Recognition of a bacterial DUF5678 protein by an antibody Fv

A site built largely from β-strands poses a double problem. Its exposed backbone groups need hydrogen-bond partners at the proper distance and angle, while its side chains, here a mixture of acidic, basic and hydrophobic groups, each need compatible neighbours. In this study such a site, on a bacterial DUF5678 domain-containing protein, was the target of an antibody Fv.

Target sequence: MTTEKHNYLQLIKANQWASRVFINGDPITITVKDIFVKNSDEFTEFIDQNNEHRILRSELIEVPTFTMD

Starting Fv: VH: QVQLQQWGAGLLKPSETLSLTCAVYGGSLSNYYLSWIRQPPGKGLEWIGEITADGSTNYNPSLKSRVTISVDTSKNQFSLKLSSVTAADTAVYYCARMLIEGTADDYINWGQGTLVTVSS VL: DVVMTQSPLSLPVTPGEPASISCRSSQSPLYPGVDMPVDWYLQKPGQSPQLLIYLTSRRASGVPDRFSGSGSGTDFTLKISRVEAEDVGVYYCMQDSQPPLTFGQGTKVEIK

This is the structural model for those sequences.
């Protein structure tokens, strides 16, 4: 799990944005509700576009990357 | 509705091995910790350990030398063995299925509990 | 091991009045910037524990909205806005951020 991905997920959580990410290659719009650690792994709790309440390892969520120059 | 049903012998003599089985109906073993928790009469809850469907285990250090948890994915079951029991092991034993990841609707399911008494 | 310390251990209540149970963990979350997941359970006499709150603040399905959970860092609280007779039993907090999973000692709630 990268610091960049963690910061992005925290950002969309803090703003409660409905944000597009990729899970198993599929585009999915999520609203992040919490980010937590269980057994040394980071997990993201979110609501998807179908209003399903889901928990997934953060490493499995593909987020946009951007460069700060 | 996911239901956990558990069974095993409820009366043991000191030095015997406690053996309990938990079956999961209406739900998967994948993406869950399959856990055993116990509660001595009139006391609090103690986590014994867990297994995942791939066979990976994690045990409470206080019991680790005596505990074996197993999973049988073909039967949708998991089991607890606790060796060399004493009166201190008298408790209600619960199985539980605890979400790792997936839909939060089935965050945890508990078995009905089995009282195991270790006689003197 | 993470020790979960509940307070009070005994809580006599009058129906219709609010109640509050606290739980403190002996350790912070292992990873800065993320939460420690804390669950709350009610165990009625002769029954398995039933989930009330998961992930610190989420009500489980079917749990009345008079139950709420909150917390951050090492301090966690379960609140019952108006206690009803059916709410009697022993309440446990639990952490599963770090093995071994550990429970608080329990808070016995009873009608006085």
């Amino acid at each position: 799990m990268t610091t960049e991905k963690h910061n992005y997920l925290q950002l969309i959580k803090a703003n409660q944005w409905a944000s597009r990410v990729f899970i198993n290659g599929d585009p999915i719009t999520i609203t992040v509700k919490d980010i937590f650690v269980k057994n040394s792994d980071e997990f993201t709790e979110f609501i998807d576009q179908n209003n399903e309440h889901r928990i997934l390892r953060s490493e499995l969520i593909e987020v946009p990357t951007f460069t700060m120059d | 509705q996911v239901q956990l049903q558990q069974w095993g012998a409820g009366l043991l003599k000191p030095s015997e091995t406690l053996s309990l089985t938990c079956a999961v109906y209406g739900g998967s073993l994948s993406n869950y910790y399959l856990s055993w928790i116990r509660q001595p009469p009139g006391k609090g809850l103690e986590w014994i350990g867990e297994i995942t469907a791939d066979g990976s285990t994690n045990y409470n250090p206080s019991l680790k030398s005596r505990v074996t948890i197993s999973v049988d994915t073909s039967k949708n079951q998991f089991s607890l063995k606790l060796s060399s029991v004493t009166a201190a092991d008298t408790a209600v034993y619960y199985c539980a299925r605890m979400l790792i990841e997936g839909t939060a609707d089935d965050y945890i399911n508990w078995g009905q509990g089995t009282l195991v008494t270790v006689s003197s | 091991d993470v020790v979960m310390t509940q307070s009070p251990l005994s809580l006599p209540v009058t129906p219709g009045e609010p109640a509050s149970i606290s739980c403190r963990s002996s350790q912070s979350p292992l990873y800065p910037g993320v939460d420690m997941p804390v669950d709350w359970y009610l165990q009625k006499p002769g029954q398995s524990p039933q989930l009330l709150i998961y992930l610190t603040s989420r009500r489980a399905s079917g749990v009345p909205d008079r139950f709420s959970g909150s917390g951050s860092g090492t301090d966690f609280t379960l609140k019952i806005s108006r206690v009803e007779a059916e709410d009697v039993g022993v309440y446990y907090c639990m952490q599963d951020s770090q093995p071994p999973l550990t429970f608080g000692q329990g808070t016995k709630v009873e009608i006085k």

All structures and binding effects described here came from calculation, not experiment. Antibody residues carry the prefix H: or L: for the heavy or light chain, and unprefixed residues belong to the target. Numbering is sequential along each chain and follows no antibody convention.

In the starting model, CDR-H3 paired its backbone with His53 and Ile55, CDR-L1 with Ile35 and Val37, and CDR-L3 with Asn39. Nonpolar side chains rested against Phe36 and Phe43, and salt bridges joined L:Asp96 to Lys38, L:Arg58 to Glu45 and H:Glu101 to Arg57. Each mutant was made from, and compared with, the best design so far, called the template.

Checked in silico, H:L99D looked like a severe downgrade. H:Leu99 in CDR-H3 had hydrogen-bonded to Lys38 through its backbone, but the mutant could not be placed reliably on the target. Aspartate retains the same backbone groups, so the fault may have lain in introducing a charge where leucine supported the loop.

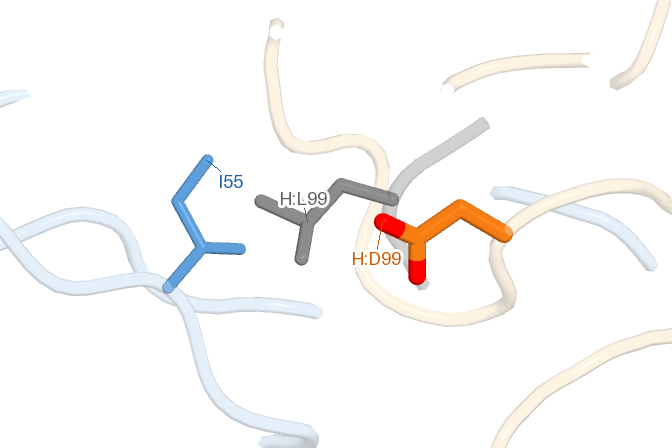
H:L99D beside Ile55, with the old side chain in gray, the new one in orange and the target in blue. These views use one predicted model apiece and draw its polar contacts as dashes; a bond that most other predictions lack is treated as absent in the text.

Under L:P37L, the predicted affinity hardly moved. Both proline and leucine at this CDR-L1 position lay against Phe36, although L:Arg58 lost its packing with Glu45. The aromatic ring appeared to accept either nonpolar partner, and the template kept its proline.

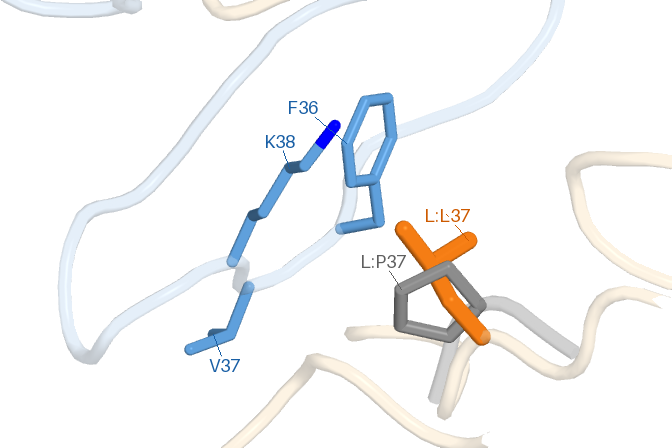
L:P37L with target residues Phe36, Val37 and Lys38.

The mutant L:M36R was flagged as probably tighter in the model, and it became the template. Neither methionine nor arginine at this CDR-L1 position held a steady contact with the target. Elsewhere, H:Tyr107 gained a hydrogen bond to Lys38, while light-chain contacts with Val37, Glu45 and His53 were lost. These changes did not clearly explain the gain.

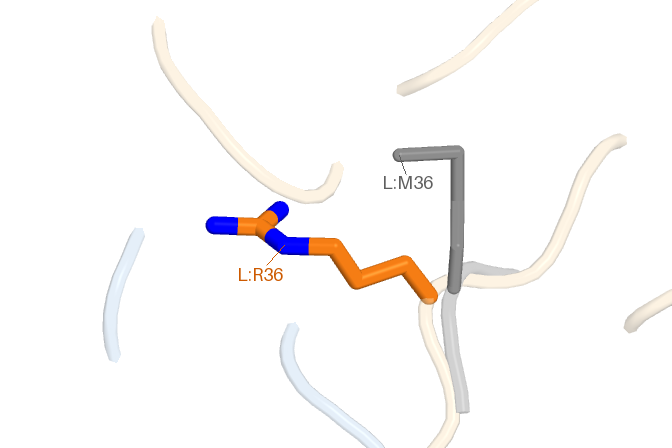
L:M36R, with no target residue near enough to be drawn.

Introducing L:Y54W sharply decreased the predicted affinity, and the substitution was dropped. The framework residue L:Tyr54 had rested against His53, whereas tryptophan gave no dependable model of the complex. The larger indole may have been hard to accommodate there.

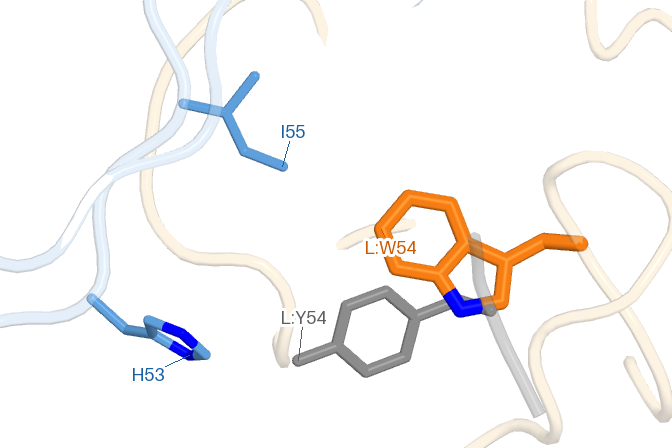
L:Y54W with target residues His53 and Ile55.

On computational testing, L:D35S looked like an upgrade and was carried forward. L:Asp35 in CDR-L1 had pressed against the target's Asp34, bringing like charges together. Serine preserved the backbone hydrogen bonds with Ile35 and Val37 and formed a hydrogen bond to Asp34. The likely benefit was that a small hydroxyl donor replaced a repulsion with an attraction.

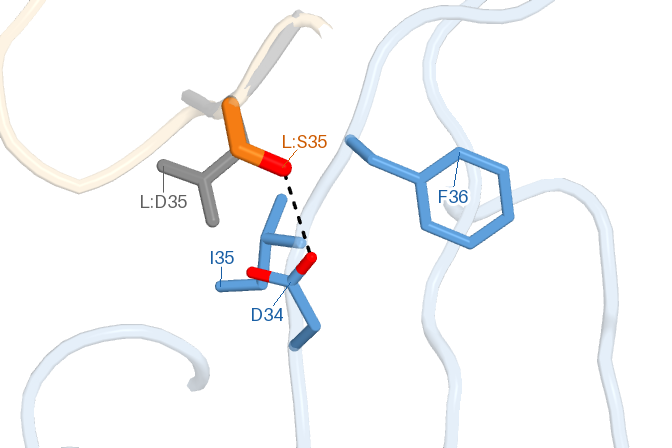
L:D35S with target residues Asp34, Ile35 and Phe36.

Under H:L99Y and L:D96P together, the computed affinity fell steeply, and the template stood. H:Tyr99 kept the backbone bond to Lys38, but proline in CDR-L3 gave up the salt bridge and packing that L:Asp96 had made with that lysine, retaining only the backbone bond with Asn39. The Fv shifted, and H:Tyr33 lost contacts with Lys38 and Asn39. Depriving the lysine of its counter-charge was a plausible cause, though the substitutions were not tested separately.

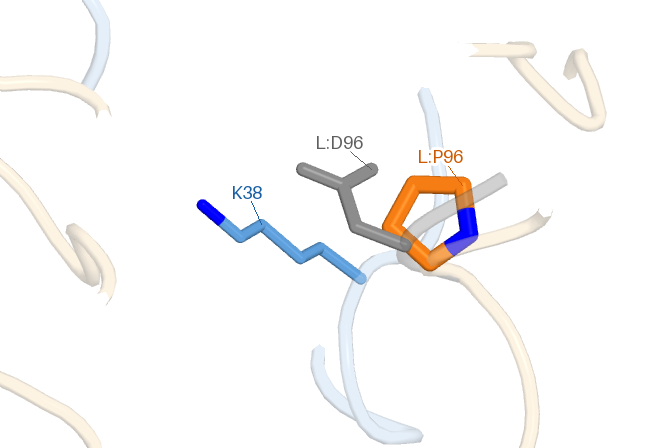
L:D96P beside the target's Lys38.

The pair H:L99E and H:G102N was flagged as probably far looser than the template in the model, and was discarded. H:Glu99 only grazed Lys38. H:Asn102 lay against Phe36, Lys38 and Ile55 and hydrogen-bonded to the lysine, but the glycine's backbone bond with Ile55 disappeared, as did those from H:Glu101 and H:Ala104 to the target's backbone. New side-chain contacts apparently could not repay the unpairing of CDR-H3, which either substitution might have caused.

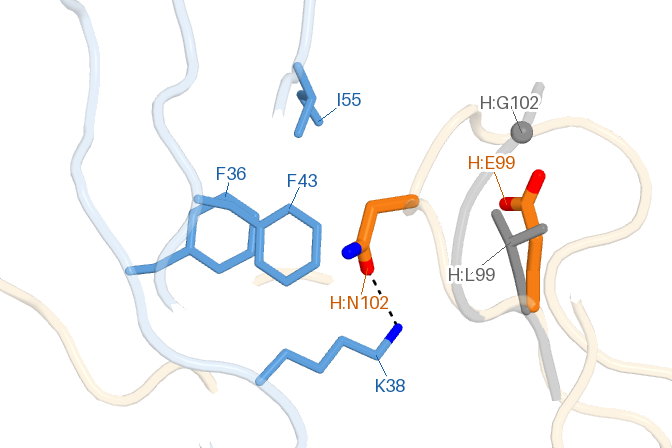
H:G102N and H:L99E near Phe36, Lys38, Phe43 and Ile55, with the old binder superimposed on the new pose.

Introducing H:N58V left the predicted affinity essentially unchanged, and the template was retained. H:Asn58 in CDR-H2 had only brushed Asn39, and valine made no lasting contact. Hydrogen bonds from H:Tyr33 to Asn39 and from H:Tyr107 to Lys38 also lapsed, which suggested that little depended on them.

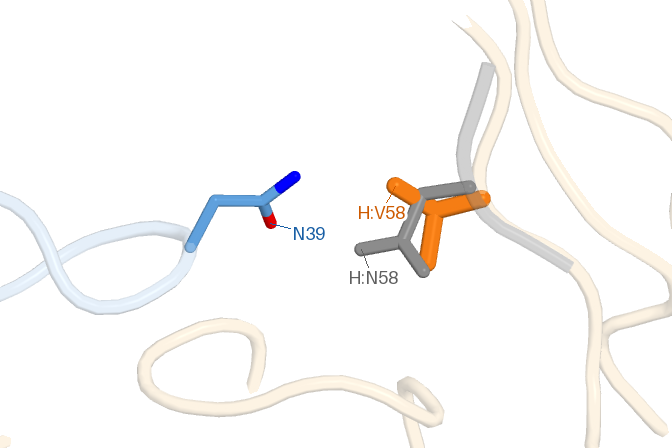
H:N58V beside the target's Asn39.

Checked in silico, the combination of L:S35N, L:L55P and L:S97G looked like a large downgrade and was not kept. L:Asn35 lost the hydrogen bonds to Asp34 and Ile35. L:Pro55 in CDR-L2 still touched Phe36 but no longer Glu45, and L:Gly97 in CDR-L3 held Asn39 while releasing Val37 and Ser40. Fresh contacts with His53 and Ile55 evidently did not offset losses spread across the light-chain loops, and no single substitution could be blamed.

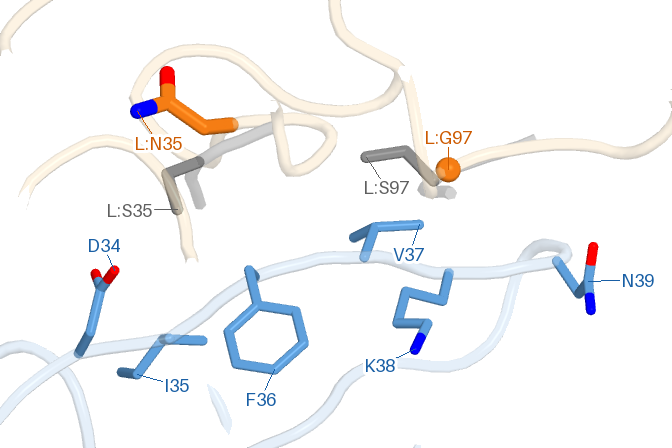
L:S97G and L:S35N along the target segment from Asp34 to Asn39.

Under H:I100M with L:S35H, the modelled affinity moved downward, and neither was adopted. H:Met100 lay against Phe43 as isoleucine had. L:His35 kept a hydrogen bond to Asp34 and packed against it, but lost the backbone bond with Ile35, and neighbouring L:Val34 also let go of Ile35. The bulkier ring may have disturbed CDR-L1, although methionine could have contributed to the decline.

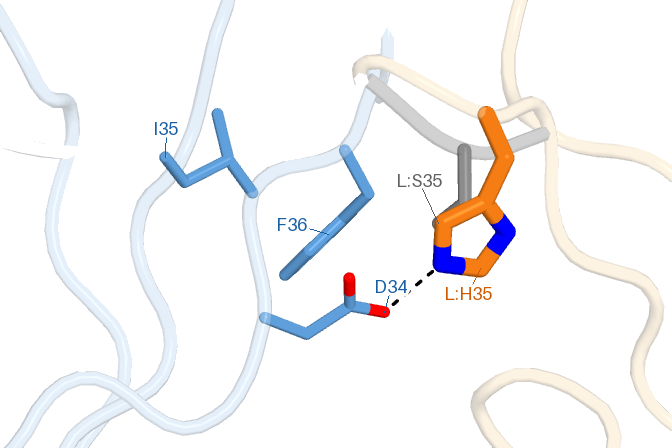
L:S35H with target residues Asp34, Ile35 and Phe36.

The mutant carrying H:N58D, L:Y54W and L:L55T was predicted to be much looser than the template and was set aside. H:Asp58 remained at the fringe of Asn39. L:Trp54 spread over Glu45, His53 and Ile55 but lacked the hydrogen bond that tyrosine made to His53 in this template, while L:Thr55 kept Phe36 and lost Glu45. Tryptophan was the leading suspect, having already fared badly alone.

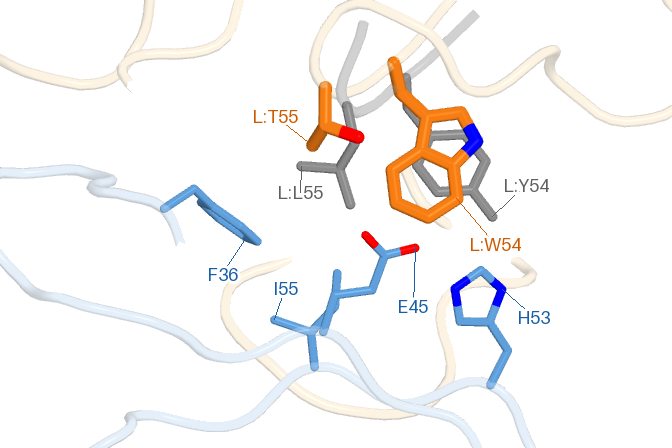
L:Y54W and L:L55T with target residues Phe36, Glu45, His53 and Ile55.

Introducing H:Y32F, L:Y31R and L:L101I increased the predicted affinity, and all three entered the template. L:Tyr31 in CDR-L1 had touched Val37 at the outset but by now had no steady partner. Arginine reached His6 and formed a salt bridge with Glu42. The other two positions made no steady target contact before or after, so the new ion pair was the most evident explanation, though its contribution was not isolated.

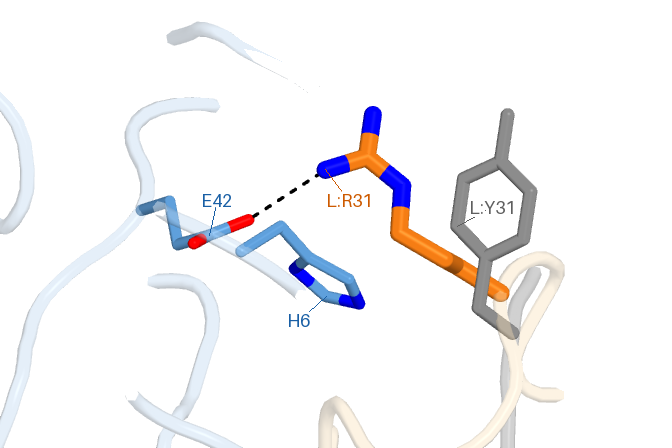
L:Y31R with target residues His6 and Glu42.

Examined by computation, H:T103H with H:I108V looked like an upgrade, and both were carried forward. In CDR-H3, H:Thr103 had scarcely reached His53, whereas histidine settled against Glu52. Neither H:Ile108 nor its replacement engaged the target, and H:Tyr33 lost its packing with Lys38. A larger polar ring may have suited the acidic neighbour, but an indirect effect of valine could not be excluded.

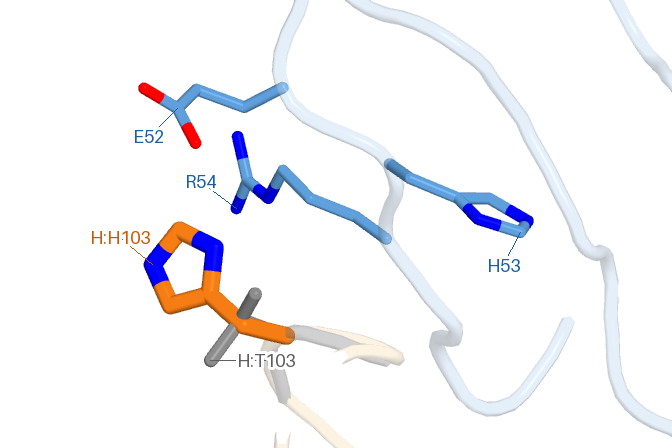
H:T103H with target residues Glu52, His53 and Arg54.

Under H:I100T and L:S97G, the expected affinity declined, leaving the template unchanged. H:Thr100 only skimmed Phe43 and Ile55, where isoleucine had packed against the phenyl ring. L:Gly97 retained backbone bonds with Asn39 and Ser40 but lost serine's hydrogen bond and packing with Val37. Either loss might have outweighed the contacts gained elsewhere with Lys38, Asn39 and Arg54.

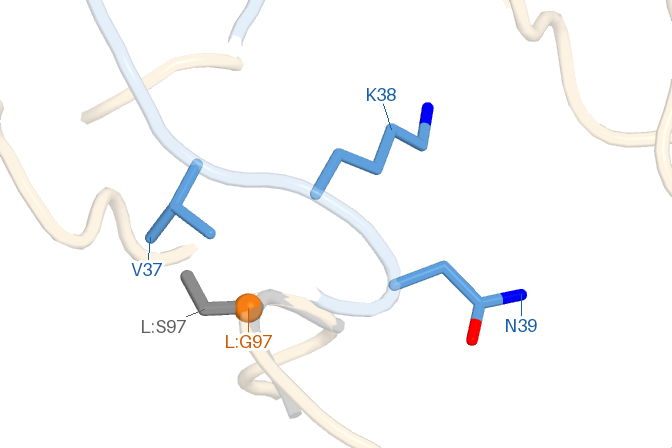
L:S97G with target residues Val37, Lys38 and Asn39.

On its own, L:S35H was flagged as probably looser than the template in the model, and serine stayed. This time histidine preserved the hydrogen bonds with Asp34, Ile35 and Val37 and added packing against Asp34. The only loss was a contact with Val37 that L:Arg36 had by then acquired. The contacts explained little, but the result was consistent with a preference for a small side chain here.

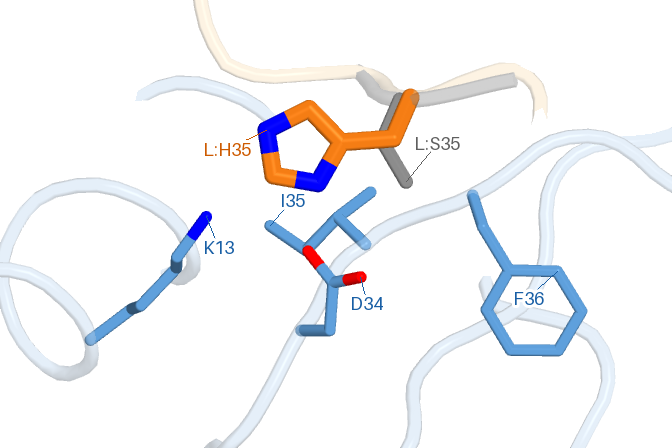
L:S35H with target residues Lys13, Asp34, Ile35 and Phe36.

The best design therefore combined H:Y32F, H:T103H and H:I108V with L:Y31R, L:D35S, L:M36R and L:L101I. It was predicted to bind far better than the starting Fv, and its interface was modelled with confidence.

Final Fv: VH: QVQLQQWGAGLLKPSETLSLTCAVYGGSLSNFYLSWIRQPPGKGLEWIGEITADGSTNYNPSLKSRVTISVDTSKNQFSLKLSSVTAADTAVYYCARMLIEGHADDYVNWGQGTLVTVSS VL: DVVMTQSPLSLPVTPGEPASISCRSSQSPLRPGVSRPVDWYLQKPGQSPQLLIYLTSRRASGVPDRFSGSGSGTDFTLKISRVEAEDVGVYYCMQDSQPPITFGQGTKVEIK

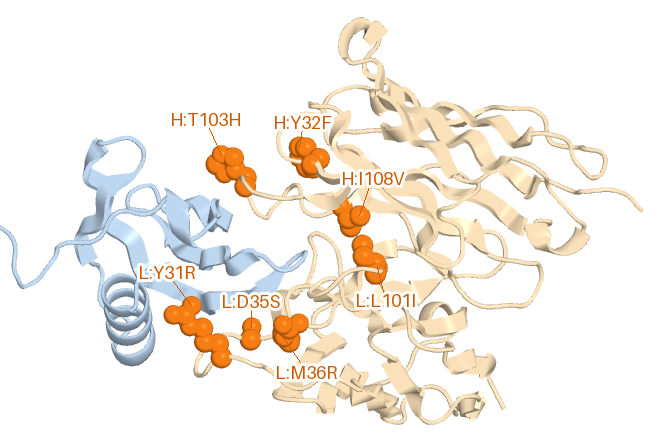
The final complex, with the target in pale blue, the binder in pale orange and the side chains that differ from the start as orange spheres.

The predictions favored a binder that preserved backbone pairing with this target: H:Gly102 and H:Ala104 with Ile55 and His53, L:Ser35 with Ile35 and Val37, and L:Asp96 and L:Ser97 around Asn39. Beside these bonds they favored nonpolar cover for the aromatic rings, with H:Ile100 on Phe43, and L:Leu55 and either L:Pro37 or L:Leu37 on Phe36. The preferred polar partners were a small neutral donor beside Asp34, a carboxylate at Lys38 and tyrosine at His53. Arginine near Glu42 and histidine near Glu52 belonged to favored combinations, while L:Arg36 helped for reasons that remained unclear.

The predictions disfavored a like charge or a bulky ring beside Asp34, tryptophan in place of L:Tyr54, and every mutant that replaced H:Leu99. Combinations that removed H:Gly102, H:Ile100, L:Leu55, L:Asp96 or L:Ser97 also fared poorly. Extra side-chain contact was best sought where it left the backbone pairing and the complementary charges intact.